How does a small protein grip the edge of a β-sheet, where backbone groups need hydrogen-bond partners and greasy side chains lie beside charged ones? That is the problem posed by this site on an endospore appendages core domain-containing protein from Terrisporobacter.

Target sequence: MYNKCCGEWYERPDCHERPDRDEKVECNIKSECCQGFVKQQFSITATATDDDGTVVYRNSNNFAVTGTIILTNLGRRNITFTAGDKQIIVAPNEMGVIIAANIDHVTINTTTANTTSRALLCFDIQVPSPEFECCS

Starting minibinder, 94 residues: SNIRGANWQLSEQDLRAIEVSLRHGRSSTFALASGGTLRIVIEPSDDPGRVILRITYTAPSGRREEYELELLASRKVDELMDMLRERYRRRQQQ

The predicted pose of the binder on its target:
Amino acid sequence: MYNKCCGEWYERPDCHERPDRDEKVECNIKSECCQGFVKQQFSITATATDDDGTVVYRNSNNFAVTGTIILTNLGRRNITFTAGDKQIIVAPNEMGVIIAANIDHVTINTTTANTTSRALLCFDIQVPSPEFECCS
Amino acid sequence: SNIRGANWQLSEQDLRAIEVSLRHGRSSTFALASGGTLRIVIEPSDDPGRVILRITYTAPSGRREEYELELLASRKVDELMDMLRERYRRRQQQ
Repeated sequence: MYNKCCGEWYERPDCHERPDRDEKVECNIKSECCQGFVKQQFSITATATDDDGTVVYRNSNNFAVTGTIILTNLGRRNITFTAGDKQIIVAPNEMGVIIAANIDHVTINTTTANTTSRALLCFDIQVPSPEFECCS
Repeated sequence: SNIRGANWQLSEQDLRAIEVSLRHGRSSTFALASGGTLRIVIEPSDDPGRVILRITYTAPSGRREEYELELLASRKVDELMDMLRERYRRRQQQ
């Protein structure tokens, strides 16, 4: 029917979003189409606070989401970066990368009371698309 | 020059993530697909044309391996990725 990581095709690929051509240079994640799923790439900025579990992404579907999430700590405080069952601490001006097979939610927080730190998060995740060819 | 951390079990996705992060020139920590953690700290060298990569791997068991590589600053990503991809390729052949 179509290729195995990249299909193109058909009447109308409205899933053909242009990769964000001016995304921050720290987030050079590329799109690939695979049989039965679509890789989605997007970025957000968020502020980690001392509240537990500030949620920046949640999988509300009944299927697992797999992928890579890159956090760049743009602020001045350590950020605890959690995705699925994995957790790392990202120091100021450093990057943290979590590669996980089941990302049910992604959270960020600072560990020092009454502090915040700004973060850029780049997601490269796979979303099932069993009846349609993937698009980038 | 050859990184001897044989049981890192880096996936292709891990390798891509490491390369992207190193191209940004920032020290980075990776929660690897296999469950281990890799930390790469970029430090200045006494030789201004070189940098030091301090690499710490922590296995899921908690066992740590540490490496220090002094590389040309202009080639640090290419040299490290060549080493890591060579190991990945050899494991795929075994």

Every structure and change in binding here comes from computation, and none has been measured.

The binder's first strand pairs with the backbone of target Met95, Val97 and Ile99. Its first helix lies against nearby side chains, while Arg39, on its second strand, forms a salt bridge with target Glu94. Each step alters the best design so far, called the baseline.

## Step 1: Asp14 and Ala33

What is p.Asp14Asn + p.Ala33Gly likely to do to binding? Likely diminish it greatly. Helix position 14 only grazes target Ile99 either way, but loop position 33 loses its backbone hydrogen bond to target Lys86. The binder shifts, and its Ala31 and Leu32 lose hydrogen bonds too. Glycine's flexibility may loosen the strand's end, though neither substitution is tested alone.

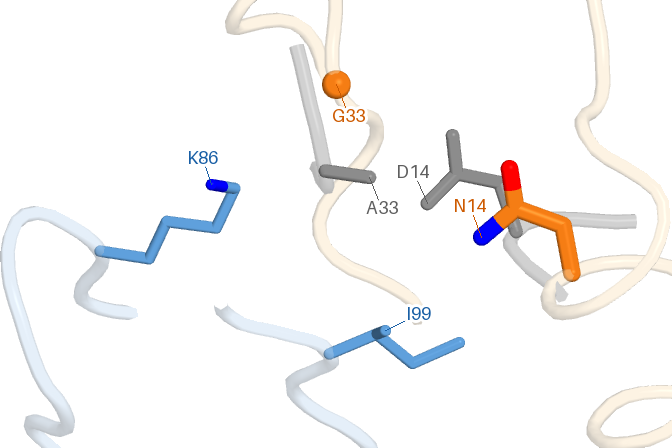
Substitutions p.Asp14Asn + p.Ala33Gly near target Lys86 and Ile99, with old side chains gray, new ones orange and target residues blue. Throughout, dashed lines are the polar contacts of just the one model drawn; the text counts only contacts that most of the models share.

## Step 2: Gln13 and Ser28

What does p.Gln13Val + p.Ser28Glu do to the strength of the complex? It is predicted to weaken it sharply. In the baseline, helix residue Gln13 rests on target Ile99 and strand residue Ser28 on target Met95. The variant cannot be placed reliably. Valine's poor fit in helices or a charge beside methionine could be responsible.

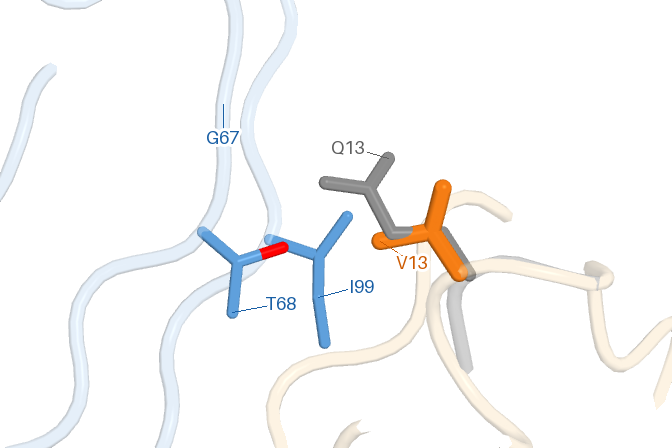
Substitution p.Gln13Val laid onto the baseline pose, near target Gly67, Thr68 and Ile99.

## Step 3: Ala17 and Ala33

Would p.Ala17His + p.Ala33Val help or hurt the interaction? It is expected to hurt badly, and no dependable binding arrangement emerges. The binder's Ala17 normally sits against target Ile99, while its Ala33 backbone bonds to target Lys86. Histidine may be too bulky beneath the helix, but its effect cannot be separated from valine's.

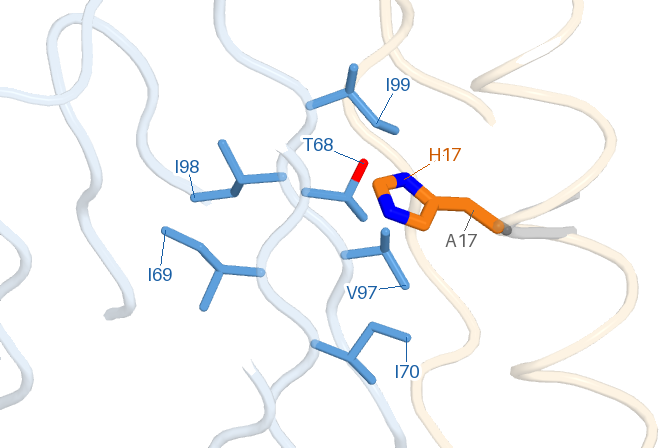
Substitution p.Ala17His laid onto the baseline pose, near target Ile70, Val97 and Ile99.

## Step 4: Gln13 and Ser28 again

How is p.Gln13Ser + p.Ser28Trp likely to affect binding? A steep decline is predicted, with the binder's placement uncertain. Serine may fall short of target Ile99, which glutamine reaches, and tryptophan may crowd target Met95, where the original serine fits.

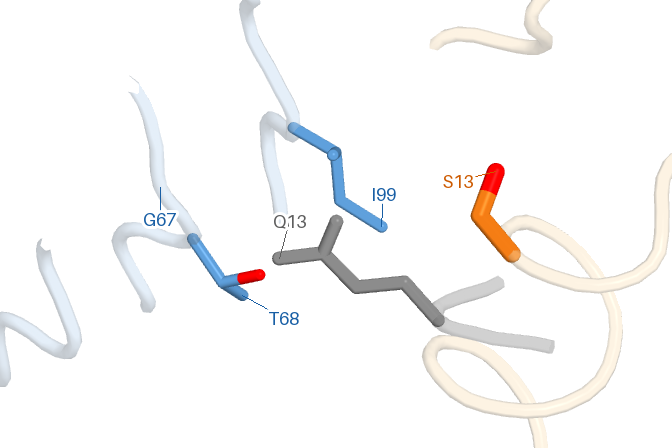
Substitution p.Gln13Ser near target Gly67, Thr68 and Ile99.

## Step 5: Ala17 and Val20

What does p.Ala17Phe + p.Val20Lys do to the complex? In the model, it weakens it severely and leaves no trustworthy pose. Both helix positions face hydrophobic target residues: Ala17 meets Ile99, and Val20 brushes Ile70. A large ring could prop the helix away, while lysine's charge would be costly to bury.

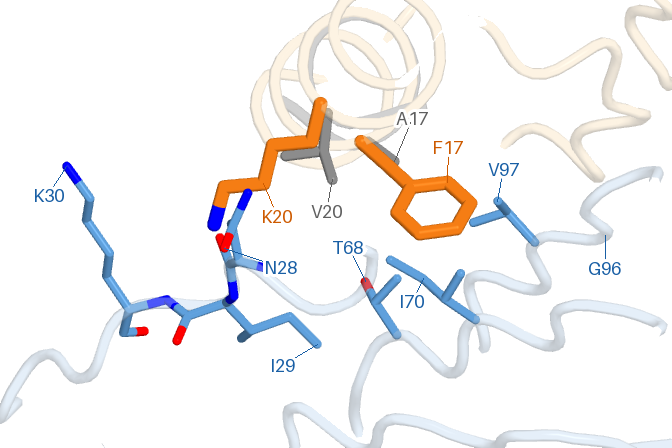
Substitutions p.Ala17Phe + p.Val20Lys laid onto the baseline pose, near target Ile29, Ile70 and Val97.

## Step 6: Gly36

Would p.Gly36Ala help or hurt? It is predicted to help, and this variant becomes the baseline. Position 36, in the binder's second strand, makes no lasting target contact before or after, so contacts do not explain the gain. Alanine restricts the backbone more than glycine does and may steady the fold.

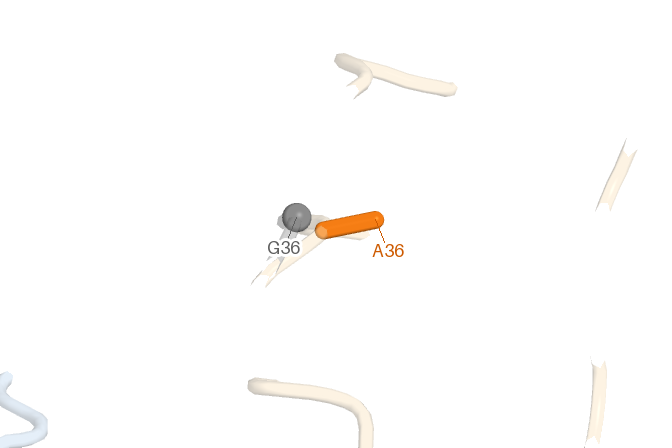
Substitution p.Gly36Ala, with no target residue close enough to draw.

## Step 7: Ser21 and His24

What is p.Ser21Asp + p.His24Met likely to do to binding? Likely reduce it drastically. On the baseline helix, Ser21 skims target Met95 and Val97, while His24 touches target Val25 and Met95 and bonds to the Val25 backbone. The variant has no reliable pose. Methionine cannot keep that bond, and aspartate would bring charge to a greasy patch, perhaps the greater cost.

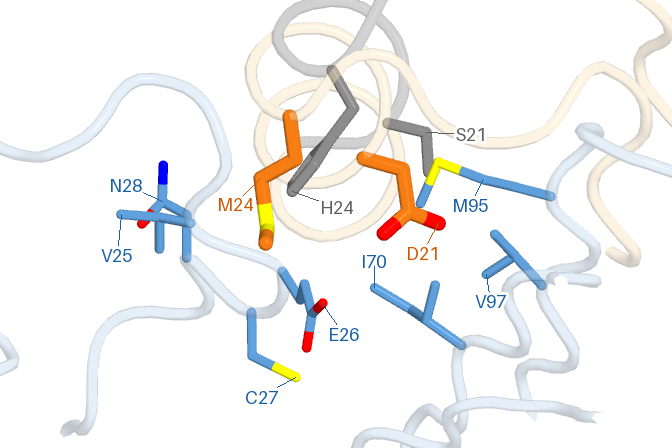
Substitutions p.Ser21Asp + p.His24Met laid onto the baseline pose, near target Val25, Ile70, Met95 and Val97.

## Step 8: Asp14

What does p.Asp14Tyr do to the strength of the complex? The computed strength falls a long way. Aspartate lightly touches target Ile99, whereas tyrosine finds no steady partner. The binder shifts: its Val20 gains contact with target Met95, but its His24 stops packing against target Val25, and its Leu32 and Ala33 lose their bonds to target Lys86. One helix substitution can thus disturb distant contacts.

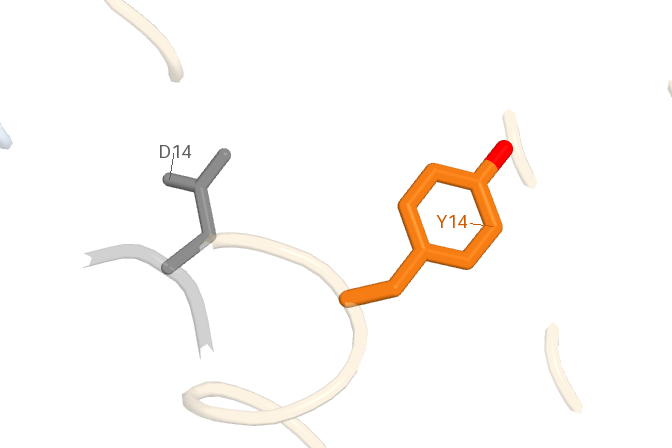
Substitution p.Asp14Tyr, with the old binder laid onto the new pose and no target residue close enough to draw.

## Step 9: His24

Would p.His24Leu help or hurt the interaction? Neither, really, by prediction, so the baseline stays. Leucine keeps the contact with target Met95 but gives up the packing and hydrogen bond at target Val25, while binder Val20 picks up target Trp9. Histidine's hydrogen bond appears dispensable.

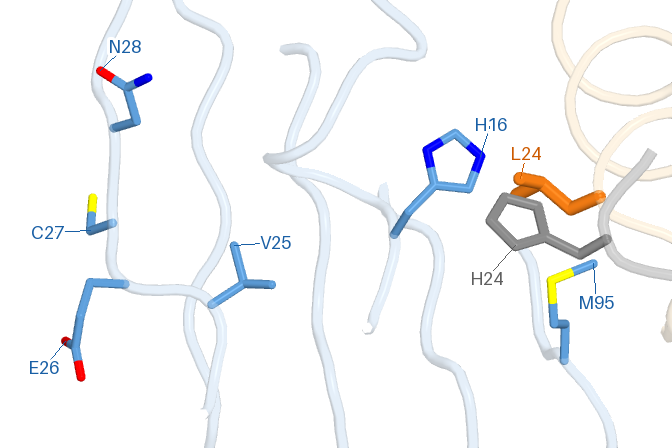
Substitution p.His24Leu near target Val25, Glu26 and Met95.

## Step 10: Ser28

What is p.Ser28Met likely to do to binding? Likely nothing, and it is not kept. Either side chain lies against target Met95, and a new bond from binder Gln13 to the backbone of target Gly67 brings no clear benefit. This strand position seems to have room for a flexible, uncharged chain.

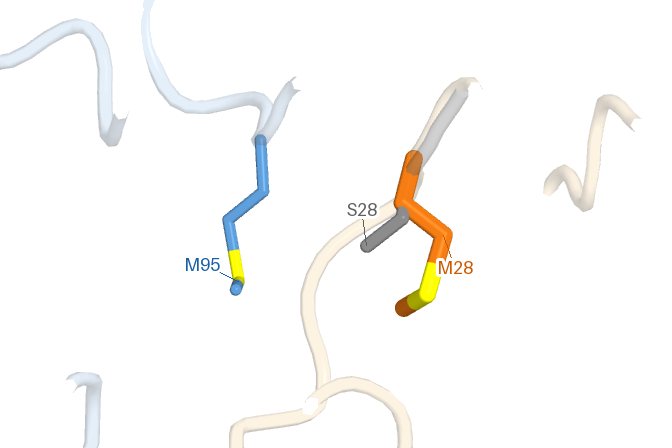
Substitution p.Ser28Met beside target Met95.

## Step 11: Val20 and Ala31

Does p.Val20Arg + p.Ala31Lys strengthen or weaken the complex? The prediction is a much weaker one, without a credible pose. Baseline Val20 lies at the fringe of target Ile70. Binder Ala31 nestles against target Lys86 and Ile98 while pairing with the Val97 and Ile99 backbone. Lysine could crowd that pairing and repel Lys86, and arginine may suit its hydrophobic surroundings poorly.

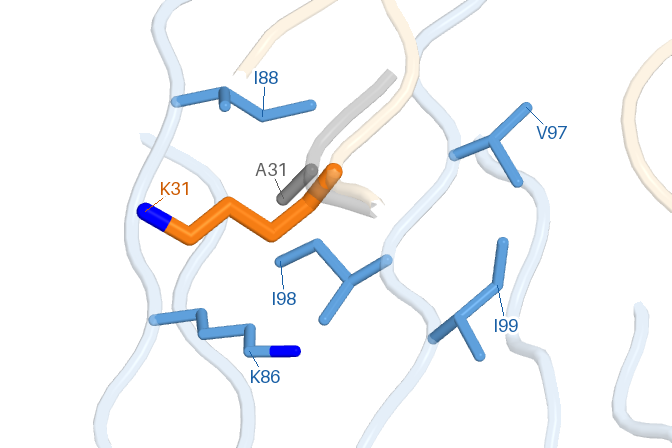
Substitution p.Ala31Lys laid onto the baseline pose, near target Lys86, Ile88 and Ile98.

## Step 12: Gln13

Would p.Gln13Glu help or hurt? Neither is expected, and glutamine stays. Packing against target Ile99 gives way to glancing contact with Thr68 and Ile99, and binder His24 no longer rests on target Val25. A similarly shaped side chain seems acceptable here even when charged.

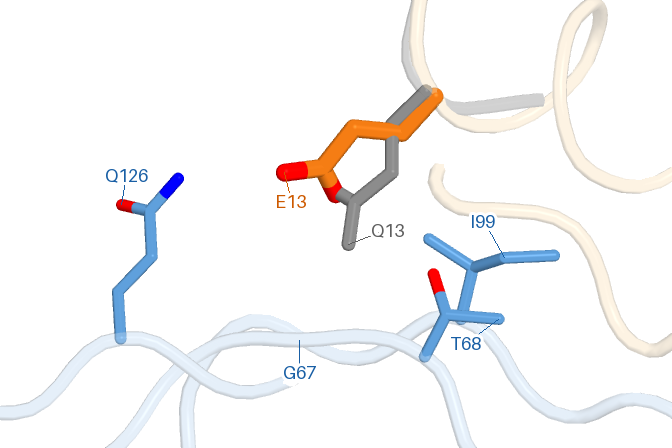
Substitution p.Gln13Glu near target Thr68, Ile99 and Gln126.

## Step 13: Arg26 and Thr29

How is p.Arg26Tyr + p.Thr29Ile likely to change binding? Likely very little, so neither is kept. In the binder's loop, tyrosine loses arginine's bond to the target Asn93 backbone but lies against Asn93 and Glu94 as well as Thr72 and Met95, perhaps an even trade. On the strand, isoleucine, β-branched like threonine, preserves the backbone pairing and the contact with target Ile88.

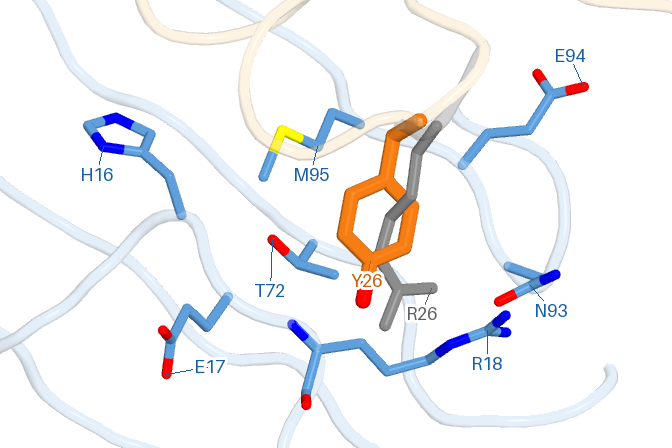
Substitution p.Arg26Tyr near target Thr72, Asn93, Glu94 and Met95.

## Step 14: Ser27 and Arg39

What does p.Ser27Ala + p.Arg39Met do to the strength of the complex? It lowers the modelled strength greatly and leaves the pose unresolved. Both original residues meet target Glu94, Ser27 through packing and Arg39 through the salt bridge. Alanine could still make serine's backbone bond to target Met95, but methionine cannot replace the charge. The bridge is therefore a plausible, unproven cause.

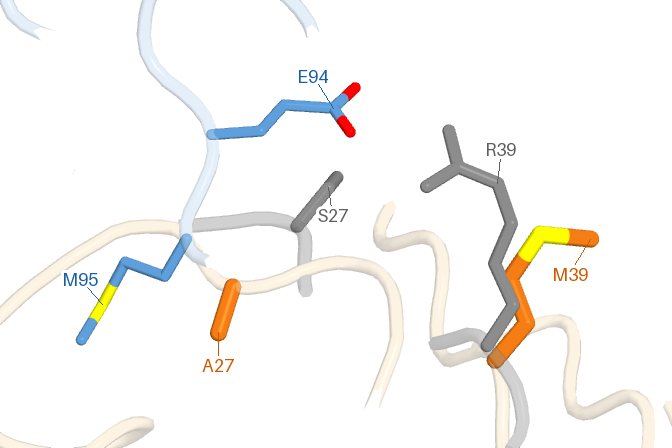
Substitutions p.Ser27Ala + p.Arg39Met laid onto the baseline pose, near target Glu94 and Met95.

## Step 15: Ser21 and Thr37

Would p.Ser21Val + p.Thr37Ile help or hurt the interaction? Help, the model says, and both enter the baseline. Where serine hardly reaches the target, valine settles against Ile70, Met95 and Val97. On the binder's second strand, Ile37 gains a faint contact with target Ile88, while binder Arg26 leaves target Thr72. Covering the hydrophobic patch may explain the gain, although the two substitutions are not tested separately.

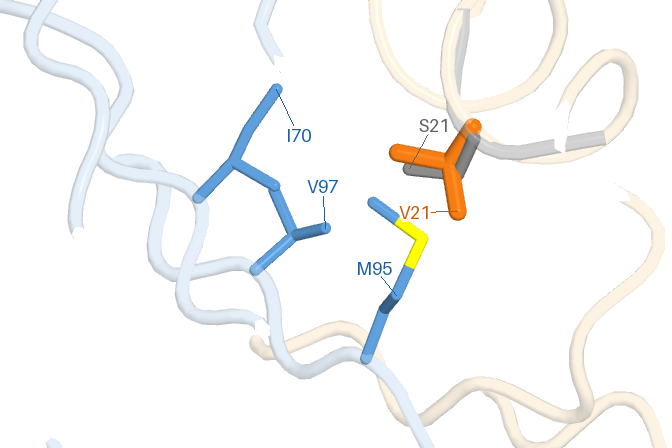
Substitution p.Ser21Val near target Ile70, Met95 and Val97.

## Step 16: Glu12 and Ser27

What is p.Glu12Gln + p.Ser27Asp likely to do to binding? Likely nothing much, and the baseline stands. Helix position 12 remains clear of the target. Asp27 puts a negative charge near target Glu94 yet keeps serine's packing there and its backbone bond to Met95, suggesting that the backbone matters most at this position.

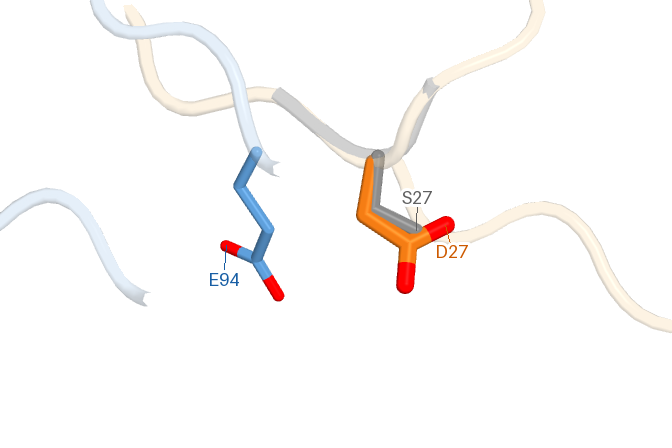
Substitution p.Ser27Asp beside target Glu94.

## Step 17: Glu12 and Ala33

What does p.Glu12Lys + p.Ala33Ile do to the complex? Nothing notable is predicted, so neither is carried forward. Lys12 just reaches target Glu32. Ile33 retains the backbone bond to target Lys86, and both it and binder Ala17 gain contact with target Ile99. Extra contact need not mean stronger predicted binding.

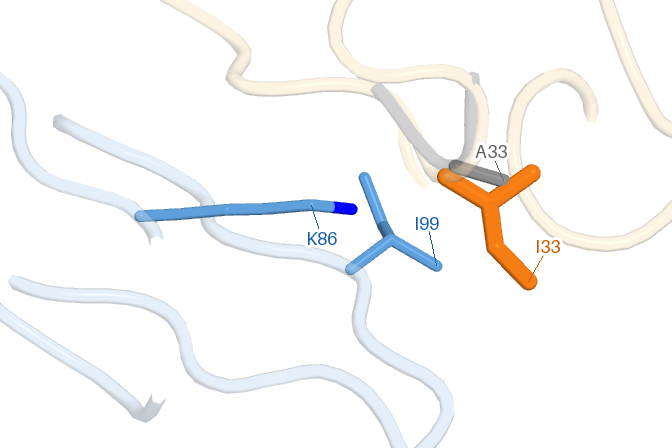
Substitution p.Ala33Ile near target Lys86 and Ile99.

## Step 18: Gln9

Would p.Gln9Asp help or hurt? Neither, as computed, and the baseline is unchanged. This binder loop position has no steady target partner in either form. Binder His24 loses a hydrogen bond, which in this baseline goes to the backbone of target Glu26, at no apparent cost.

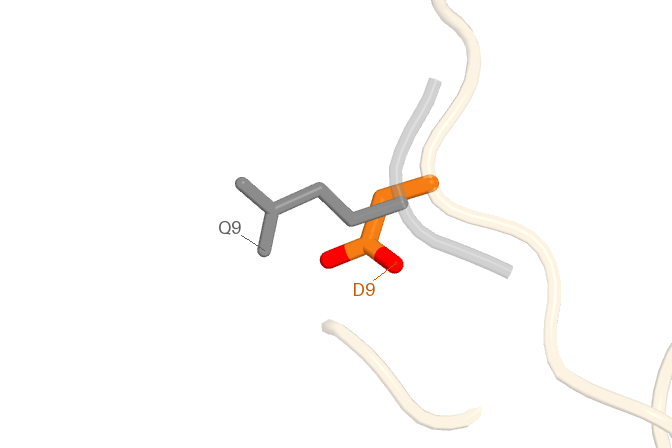
Substitution p.Gln9Asp, with no target residue close enough to draw.

## What does this target want?

The best design carries p.Ser21Val + p.Gly36Ala + p.Thr37Ile. It is predicted to bind far better than the start, through a confidently modelled interface.

Final sequence: SNIRGANWQLSEQDLRAIEVVLRHGRSSTFALASGAILRIVIEPSDDPGRVILRITYTAPSGRREEYELELLASRKVDELMDMLRERYRRRQQQ

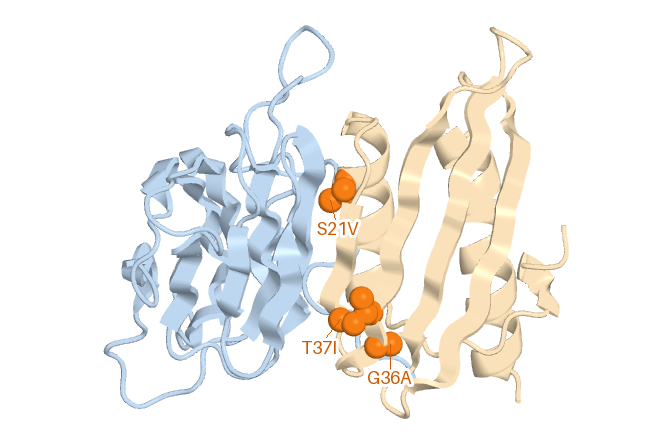
The whole final complex, with the target pale blue, the binder pale orange and the side chains from p.Ser21Val + p.Gly36Ala + p.Thr37Ile as orange spheres.

The predictions favor a binder that extends the target's sheet. Binder positions 27, 29 and 31 pair with target Met95, Val97 and Ile99, and the backbone at 32 and 33 holds target Lys86. Serine or aspartate serves at 27, serine or methionine at 28, threonine or isoleucine at 29, and alanine or isoleucine at 33. Position 31 is safest kept small, and Arg39 is worth retaining opposite target Glu94.

On the binder's helix, they favor a compact hydrophobic residue at 21 against target Ile70, Met95 and Val97, together with isoleucine at 37 on the second strand. Histidine or leucine at 24 can cover target Met95. Away from the interface, alanine is preferred to glycine at 36.

They argue directly against tyrosine at binder position 14. Bulk at 17, charge at 20, 21 or 31, valine or serine at 13, glutamate or tryptophan at 28, and glycine at 33 also look best avoided, though each of those warnings rests on paired substitutions.